Scientist: The target is a GNAT family N-acetyltransferase from Actinomycetes: MLTASGGLLLHPWERADAPAFLSAYQDDEIRRWHTRRPSNETQVREWFDTYRQDWEREMGGHWAITRDGGEVLGRIALRGLDFDDGIAGVAYWVLPAARGAGVASRALTSLTTWALDEIGFHRLELDHSTRNTVSCRVATKCGYLLEGTKRSAAVHDDGRHDMHLHACIRGI

The starting binder is a nanobody, numbered sequentially along its chain: EVQLVESGGGLVQTGDSLRLSCAASGSTSSRLIRAWFRQAPGKQRELVARVWSSGTANYADFAKVRFTISRDTAKQTVYLQMSSLRPEDTAVYYCAVIGIAGRYWGQGTQVTVSS

Here is the predicted structure of the unmutated complex.
Amino acid sequence: MLTASGGLLLHPWERADAPAFLSAYQDDEIRRWHTRRPSNETQVREWFDTYRQDWEREMGGHWAITRDGGEVLGRIALRGLDFDDGIAGVAYWVLPAARGAGVASRALTSLTTWALDEIGFHRLELDHSTRNTVSCRVATKCGYLLEGTKRSAAVHDDGRHDMHLHACIRGI
Amino acid sequence: EVQLVESGGGLVQTGDSLRLSCAASGSTSSRLIRAWFRQAPGKQRELVARVWSSGTANYADFAKVRFTISRDTAKQTVYLQMSSLRPEDTAVYYCAVIGIAGRYWGQGTQVTVSS
Repeated sequence: MLTASGGLLLHPWERADAPAFLSAYQDDEIRRWHTRRPSNETQVREWFDTYRQDWEREMGGHWAITRDGGEVLGRIALRGLDFDDGIAGVAYWVLPAARGAGVASRALTSLTTWALDEIGFHRLELDHSTRNTVSCRVATKCGYLLEGTKRSAAVHDDGRHDMHLHACIRGI
Repeated sequence: EVQLVESGGGLVQTGDSLRLSCAASGSTSSRLIRAWFRQAPGKQRELVARVWSSGTANYADFAKVRFTISRDTAKQTVYLQMSSLRPEDTAVYYCAVIGIAGRYWGQGTQVTVSS
């Protein structure tokens, strides 16, 4: 469980959160950028079980972004943990009702500070479609500097996308 | 599950060197971050150094010049080589194994540096 500014709380996904998680994948913006999607609440609970197992096995962390532990505002995750070189990846999405209030930036800053300062990762990576200008601005605002463009690196519903690679590095 | 045993502490004089060791056991400990922290009486526990499984290390400012962290993967052991010791280095030194789900601590080993 992690805190962020403005009354945000990052907590592990719980079974009661399954409807909110599933409803996110009915949103056009979330669907545009996220192609792996649960089909129903049973599958969401299976995903939550996998998230708990990943946590226990040091494979990744997955959090609901909430207003003081209540209303679900989004998702943030730490994945691809490389303890050999101190590298991990970050991914997130934000629900429509929570957009425009800095939720993504505050959650990303909180996770970034925790991962770099408390855990000790050296480098956090964030990828997004080059067409996702909102994600690009959030990354830049949070100190995730653009390092390059990976051409044709992801498949979305409308075809292949080029992907920006951003990174935030502990004390250069 | 991870178990940590520190050794190598003691009473030394200003200017001396000392090598701390910490042996770890457990199935996940070899890939996680190793660290040394220290705690002087009445003060907060503070990071001394971290080392990733590749051997790359990161140091607190006070430790950059005088201390070296290293690890021996075959022995599951992390070391802290301390040189040019000063009275302000007097503290209990703790080794740690750090992951996202948990942080594991040893019992600590006392280092006392006399004038």

How does it sit?

Colleague: All structures and binding changes here come from computation, not from experiments. CDR1 lies against target Glu58, Phe83 and Ile119, CDR2 meets the loops around target Asp84 and Gly120, and CDR3 reaches a hydrophobic patch including target Trp55 and Trp114. Each design is compared with the reference, the best one so far.

Scientist: Take R50S, S54R and I98L. Binder Arg50 hydrogen-bonds to target Asp117's backbone, Ser54 to target Asp84's, and Ile98 touches target Ile119. True or false: predicted binding changes very little.

Colleague: True, so the start remains the reference. Ser50 and Leu98 make no lasting contact, while Arg54 forms a salt bridge with target Asp85. Gains and losses may cancel.

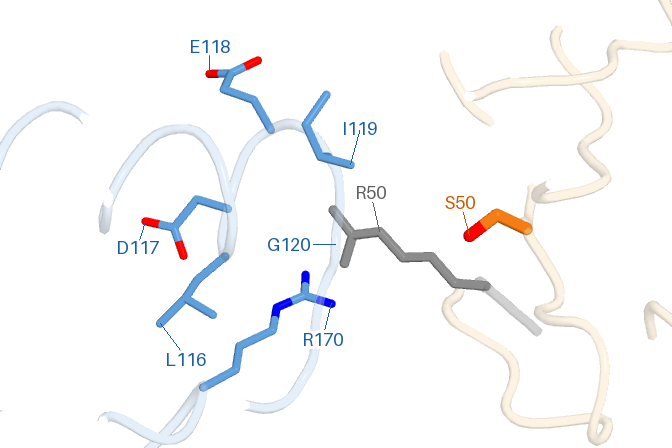
R50S near target Asp117, Gly120 and Arg170, with the old side chain gray, the new one orange and target residues blue. In every panel, a dashed line is a polar contact in that particular model; the discussion ignores those that don't recur across predictions.

Scientist: Consider S54L, G99D and I100V. Binder Ser54 holds target Asp84, Gly99 grazes target Glu58, and Ile100 nestles among target Trp55, Leu81, Trp114 and Phe121. Should this bind worse?

Colleague: Yes, it is predicted to be far worse, with no reliable placement on the target. Valine might underfill the patch, or aspartate repel target Glu58, but the mutations can't be separated.

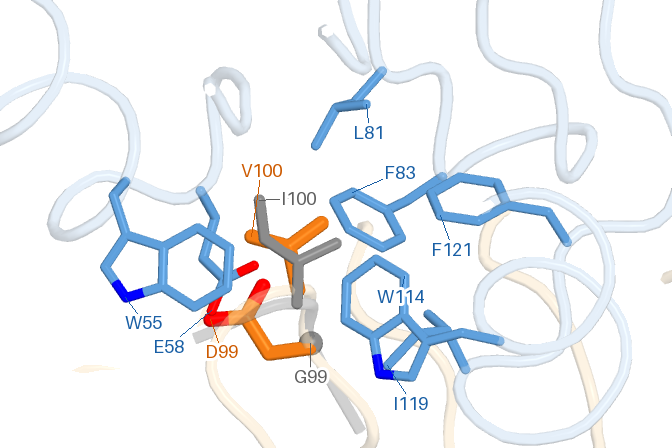
I100V and G99D laid onto the earlier pose, near target Trp55, Glu58 and Trp114.

Scientist: Assume L32Y in CDR1, where leucine rests against target Glu58 and Phe83. Is binding predicted to drop?

Colleague: Yes. Tyrosine keeps Glu58 but loses Phe83, and binder Arg31 loses its hydrogen bond. The larger ring probably fits these surroundings less well.

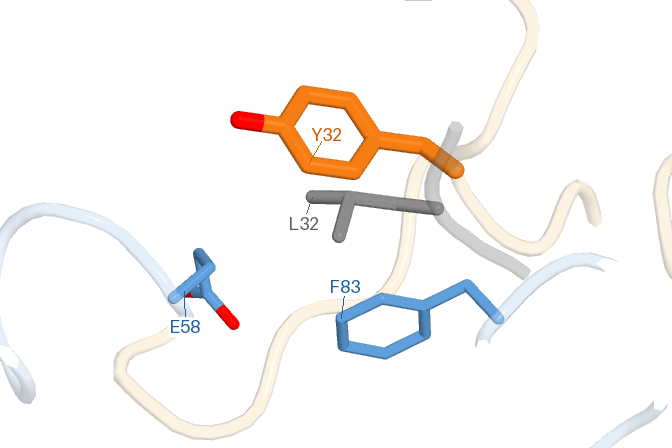
L32Y beside target Glu58 and Phe83.

Scientist: Say we introduce S54G, I98R and R103G. Binder Ser54 contacts target Asp84, Ile98 touches target Ile119, and Arg103 bonds to target Glu118's backbone. Gain, loss or no real change?

Colleague: No real change is predicted. Gly54 keeps the backbone hydrogen bond to Asp84, which needs no side chain. Arg98 and Gly103 have no steady partners, suggesting the contacts they replace matter little here.

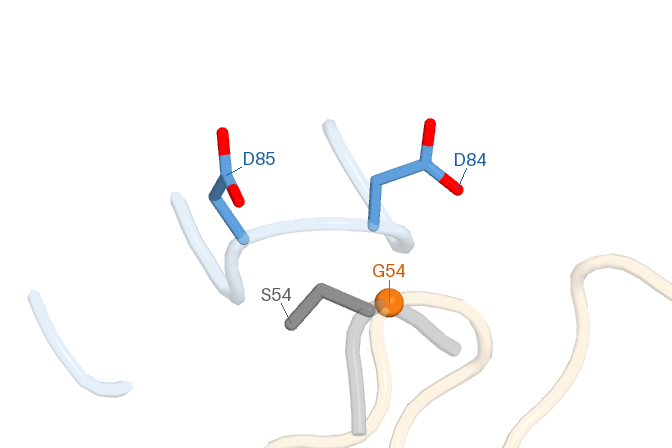
S54G beside target Asp84 and Asp85.

Scientist: Now L32Q, at the leucine touching target Glu58 and Phe83. True or false: predicted binding hardly moves.

Colleague: False; it deteriorates. Glutamine only brushes Glu58 and leaves Phe83. A polar amide is probably a poor substitute for leucine against an aromatic ring.

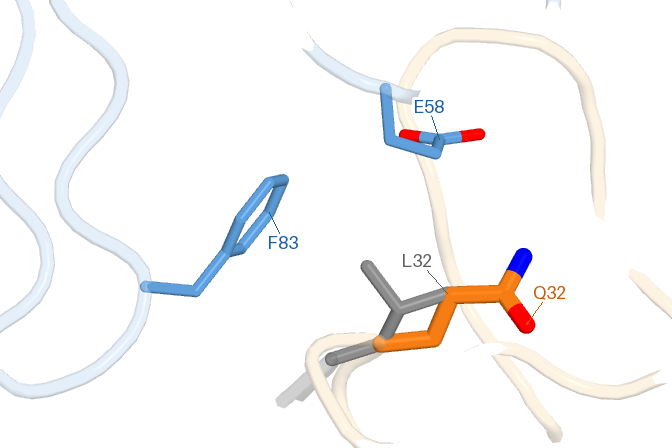
L32Q beside target Glu58 and Phe83.

Scientist: What about T56S, N58D and A101S? In CDR2, Thr56 has no steady partner and Asn58 grazes target Arg170. In CDR3, Ala101 touches target Trp55 and bonds through its backbone to target Glu58. Should this bind worse?

Colleague: No, it is expected to bind better, and becomes the reference. Binder Asp58 forms a salt bridge with target Arg170, Ser101 adds a hydrogen bond to target Glu58, and Ser56 stays free. Either new bond could help, apparently outweighing a few contacts lost by binder Arg50 and Trp52.

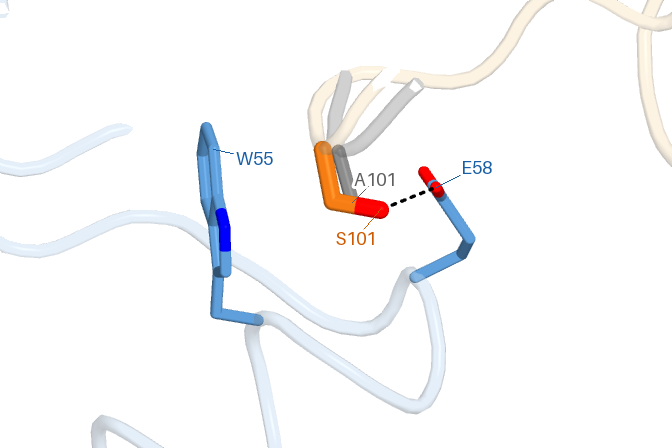
A101S beside target Trp55 and Glu58.

Scientist: Assume R103K, replacing the CDR3 arginine that bonds to target Glu118's backbone. Is binding predicted to drop?

Colleague: No, it stays level, and the reference stands. Lysine forms a salt bridge with Glu118 instead, perhaps an even exchange of polar contacts.

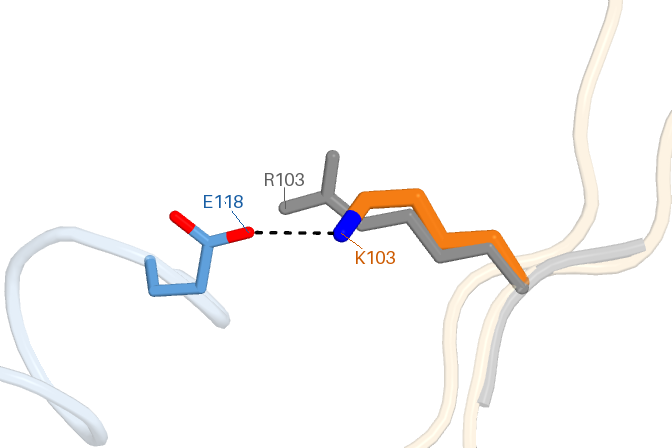
R103K beside target Glu118.

Scientist: Say CDR1 takes R31Y, L32Y and I33Y. All three old residues touch target Phe83, and Arg31 also bonds to the backbone of target Arg57 and Glu58. Gain, loss or neither?

Colleague: A large predicted loss. Tyr31 touches Glu58 without those bonds, Tyr32 lies against target Phe83, Gly86 and Phe121, and Tyr33 bonds to target Ile119's backbone. Three rings may crowd the loop, despite making new contacts.

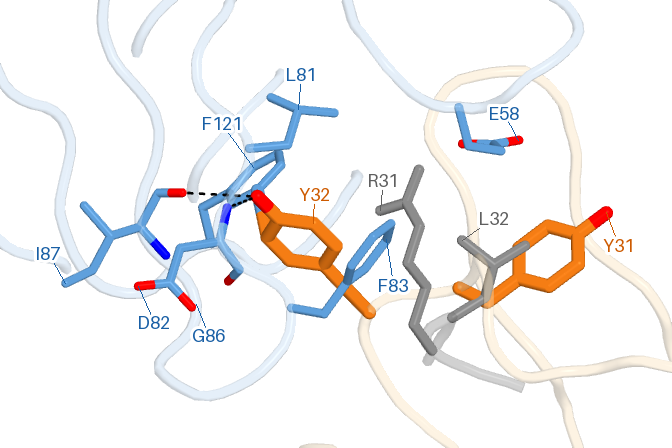
L32Y and R31Y near target Glu58, Phe83, Gly86 and Phe121.

Scientist: Take I33V, I100Y and S101R. Binder Ile33 touches target Phe83 and Ile119, Ile100 fills the hydrophobic patch, and Ser101 bonds to target Glu58. True or false: little changes in predicted binding.

Colleague: False; it deteriorates sharply, and the binder shifts. Val33 keeps only Ile119, Tyr100 lies against target Pro12 and Trp55, and Arg101 just reaches target Met1. The enlarged CDR3 tip probably no longer fits, though no single mutation can be blamed.

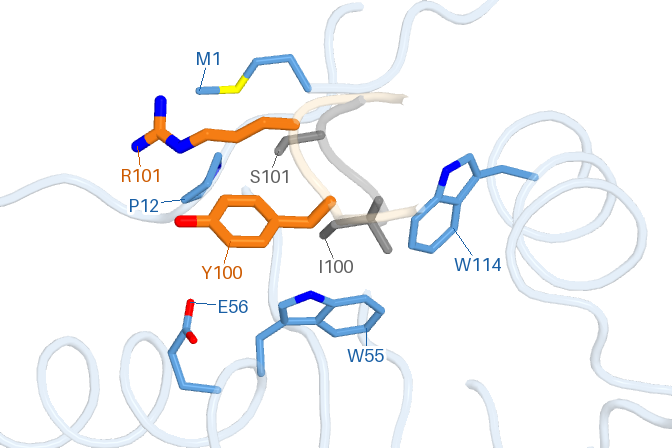
I100Y and S101R near target Met1, Pro12 and Trp55, with the old binder laid onto the new pose.

Scientist: Consider S53R, D58Q and I100Y. Binder Ser53 bonds to target Asp84, Asp58 pairs with target Arg170, and Ile100 occupies the patch. Should this bind worse?

Colleague: Yes, far worse in the prediction, and no convincing arrangement emerges. Glutamine lacks the charge for the salt bridge and the other two add bulk, so any could contribute.

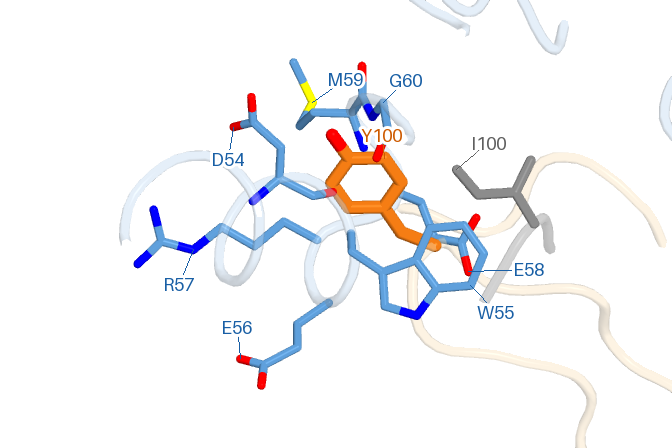
I100Y laid onto the earlier pose, near target Trp55, Glu58 and Gly60.

Scientist: Assume S54Y, where the CDR2 serine touches target Asp84 and bonds to its backbone. Is binding predicted to drop?

Colleague: Yes. Tyrosine still touches Asp84, but the hydrogen bond goes. Since arginine was tolerated in an earlier combination, size alone seems insufficient to explain it; an uncharged ring may suit this acidic loop poorly.

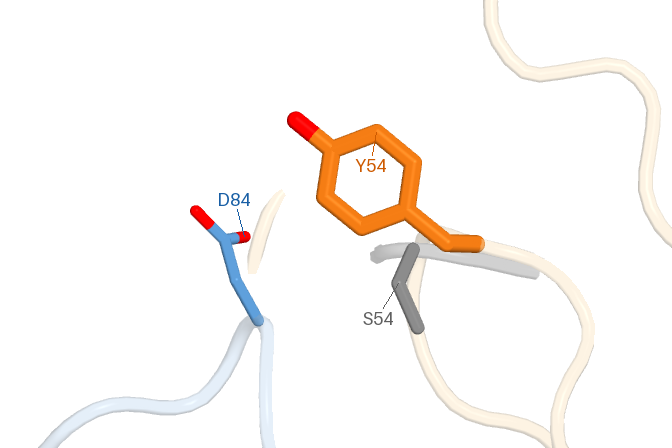
S54Y beside target Asp84.

Scientist: Say we combine R50K, S54G and I100L. Binder Arg50 sits near the similarly charged target Arg170, Ser54 contacts target Asp84, and Ile100 is in the patch. Gain, loss or neither?

Colleague: A large predicted loss. Lys50 bonds to target Ile119's backbone but remains near Arg170, Gly54 bonds to Asp84's backbone, and Leu100 keeps the patch, adding target Leu78. These contacts don't explain the drop. Leucine's different branching is one suspect.

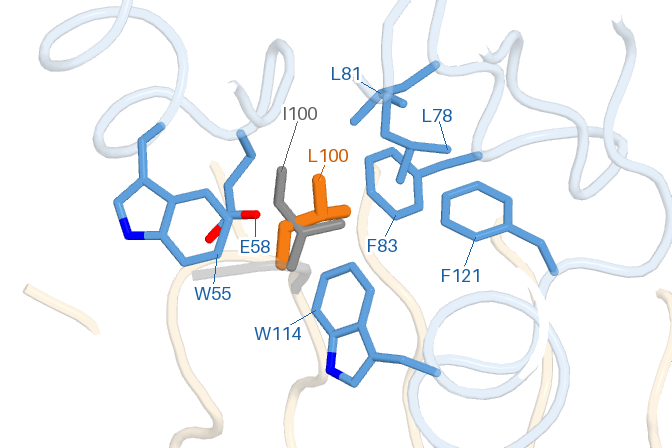
I100L among target Trp55, Leu78, Leu81, Trp114 and Phe121.

Scientist: Now W52Y in CDR2, where tryptophan lies against target Phe83, Gly86 and Gly120. True or false: predicted binding changes very little.

Colleague: False; it improves, and this becomes the reference. Tyrosine touches target Asp85 and Gly86 and hydrogen-bonds to target Arg170 and Gly120's backbone. Its hydroxyl can both donate and accept hydrogen bonds, which likely suits this polar spot.

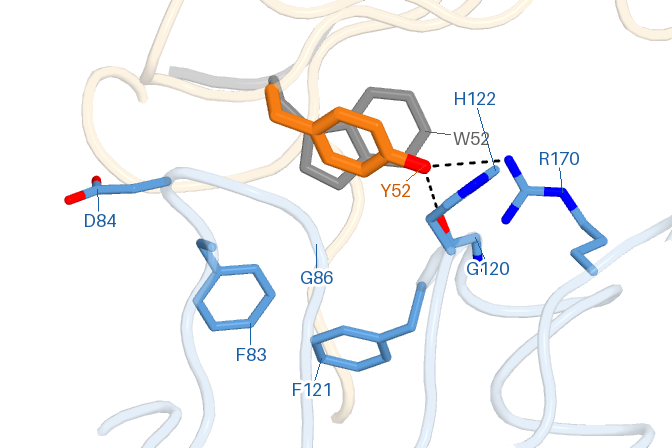
W52Y near target Gly86, Gly120 and Arg170.

Scientist: Take I33K, S53H and S54H. Binder Ile33 touches target Phe83, Ile119 and Gly120, while both serines bond to the target's Asp84 loop. Should this bind worse?

Colleague: Yes, it is expected to be much worse. Lys33 trades its packing for a bond to Ile119's backbone. His53 touches Asp84 without serine's hydrogen bonds, though His54 retains some. A charge beside hydrophobic residues, or crowding at the loop, could be responsible.

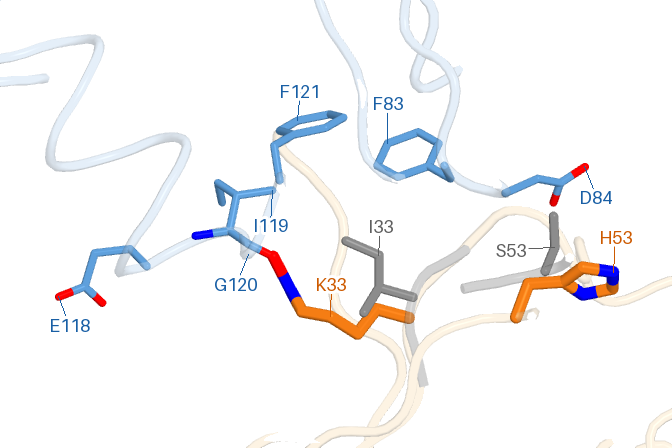
I33K and S53H near target Phe83, Asp84 and Ile119.

Scientist: Assume I100N alone. The isoleucine contacts target Trp55, Leu81, Trp114, Ile119 and Phe121. Is binding predicted to drop?

Colleague: Yes, steeply. The binder shifts, leaving asparagine against target Trp55 and Trp63. Burying an amide among hydrophobic side chains is costly, which suggests isoleucine anchors the pose.

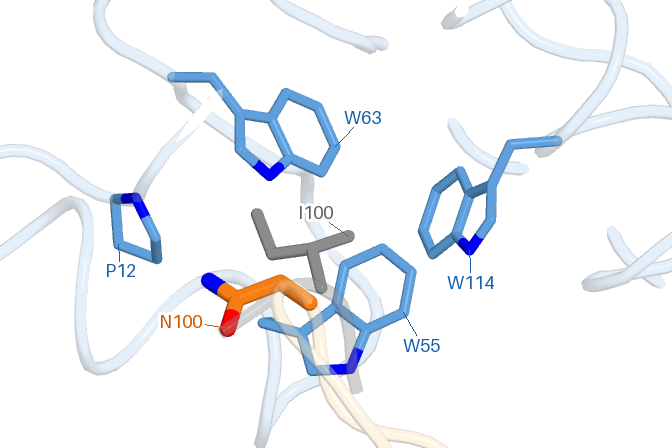
I100N near target Trp55, Trp63 and Trp114, with the old binder laid onto the new pose.

Scientist: Say we introduce T28D, S53G and R103K. Thr28 in CDR1 has no steady partner, Ser53 bonds to target Phe83 and Asp84, and Arg103 to target Glu118's backbone. Gain, loss or neither?

Colleague: A predicted gain, making this the reference. Asp28 stays free, Gly53 keeps only the backbone bond to Phe83, and Lys103 retains its predecessor's bond while adding a salt bridge to Glu118. R103K alone was level earlier, so the cause is unclear; glycine might let CDR2 settle more comfortably.

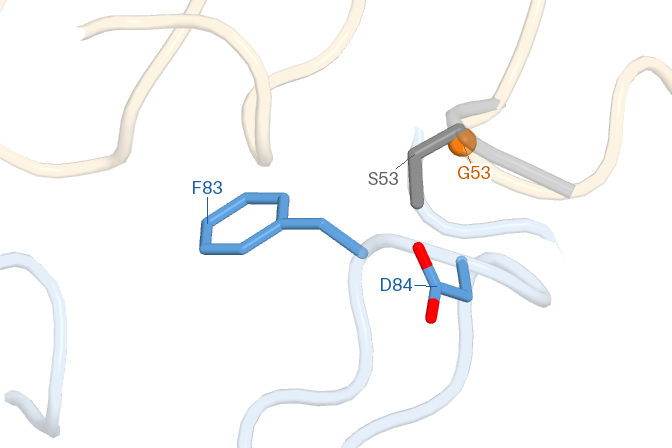
S53G beside target Phe83 and Asp84.

Scientist: Consider D28T, L32Y and I98T. Binder Asp28 is free, Leu32 touches target Glu58 and Phe83, and Ile98 touches target Ile119. True or false: predicted binding changes very little.

Colleague: True, so the reference stays. Thr28 is also free, Thr98 keeps Ile119, and Tyr32 only skims its partners. Both bonds to target Arg170 go, while binder Arg31 and Ile33 gain packing. That may compensate, and the cost of L32Y seems to depend on its surroundings.

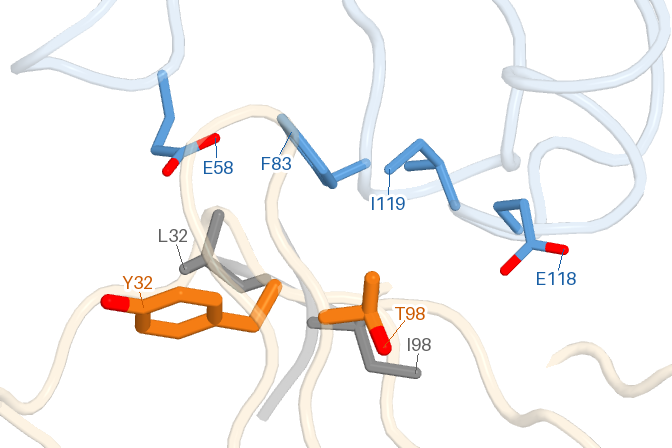
I98T and L32Y near target Glu58, Phe83 and Ile119.

Scientist: Which design is best overall?

Colleague: The one carrying T28D, W52Y, S53G, T56S, N58D, A101S and R103K. It is predicted to bind far better than the start, with a confidently modelled interface.

Its sequence is: EVQLVESGGGLVQTGDSLRLSCAASGSDSSRLIRAWFRQAPGKQRELVARVYGSGSADYADFAKVRFTISRDTAKQTVYLQMSSLRPEDTAVYYCAVIGISGKYWGQGTQVTVSS

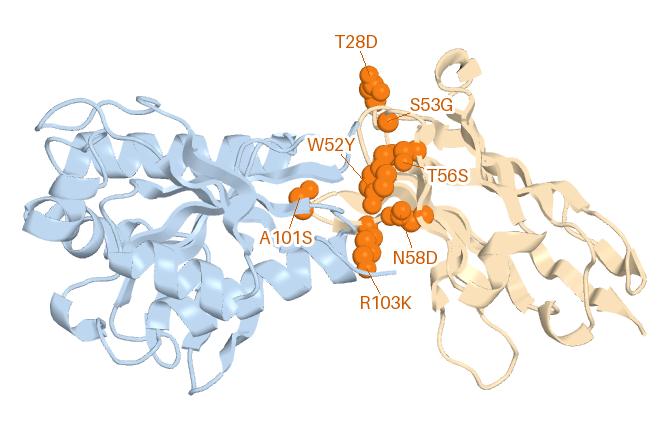
The final complex, with the target pale blue, the binder pale orange and side chains that differ from the start as orange spheres.

Scientist: So what does this target want from a binder?

Colleague: The predictions favor isoleucine at binder position 100, filling the patch of target Trp55, Leu81, Trp114 and Phe121. Every design replacing it fares far worse, though only asparagine is tested alone. They also favor hydrophobic Leu32 and Ile33 against target Phe83, with Arg31 bonding to target Glu58's backbone.

Around that core, they favor Tyr52 bonding to target Gly120 and Arg170, and small residues at binder positions 53 and 54 for backbone pairing with target Phe83 and Asp84. Binder Asp58 facing target Arg170 and Ser101 facing target Glu58 are supported as part of a combination. Binder positions 98 and 103 look tolerant. The changes to avoid are a polar or bulky residue at 100, glutamine at 32, tyrosine at 54, and a run of aromatic rings in CDR1.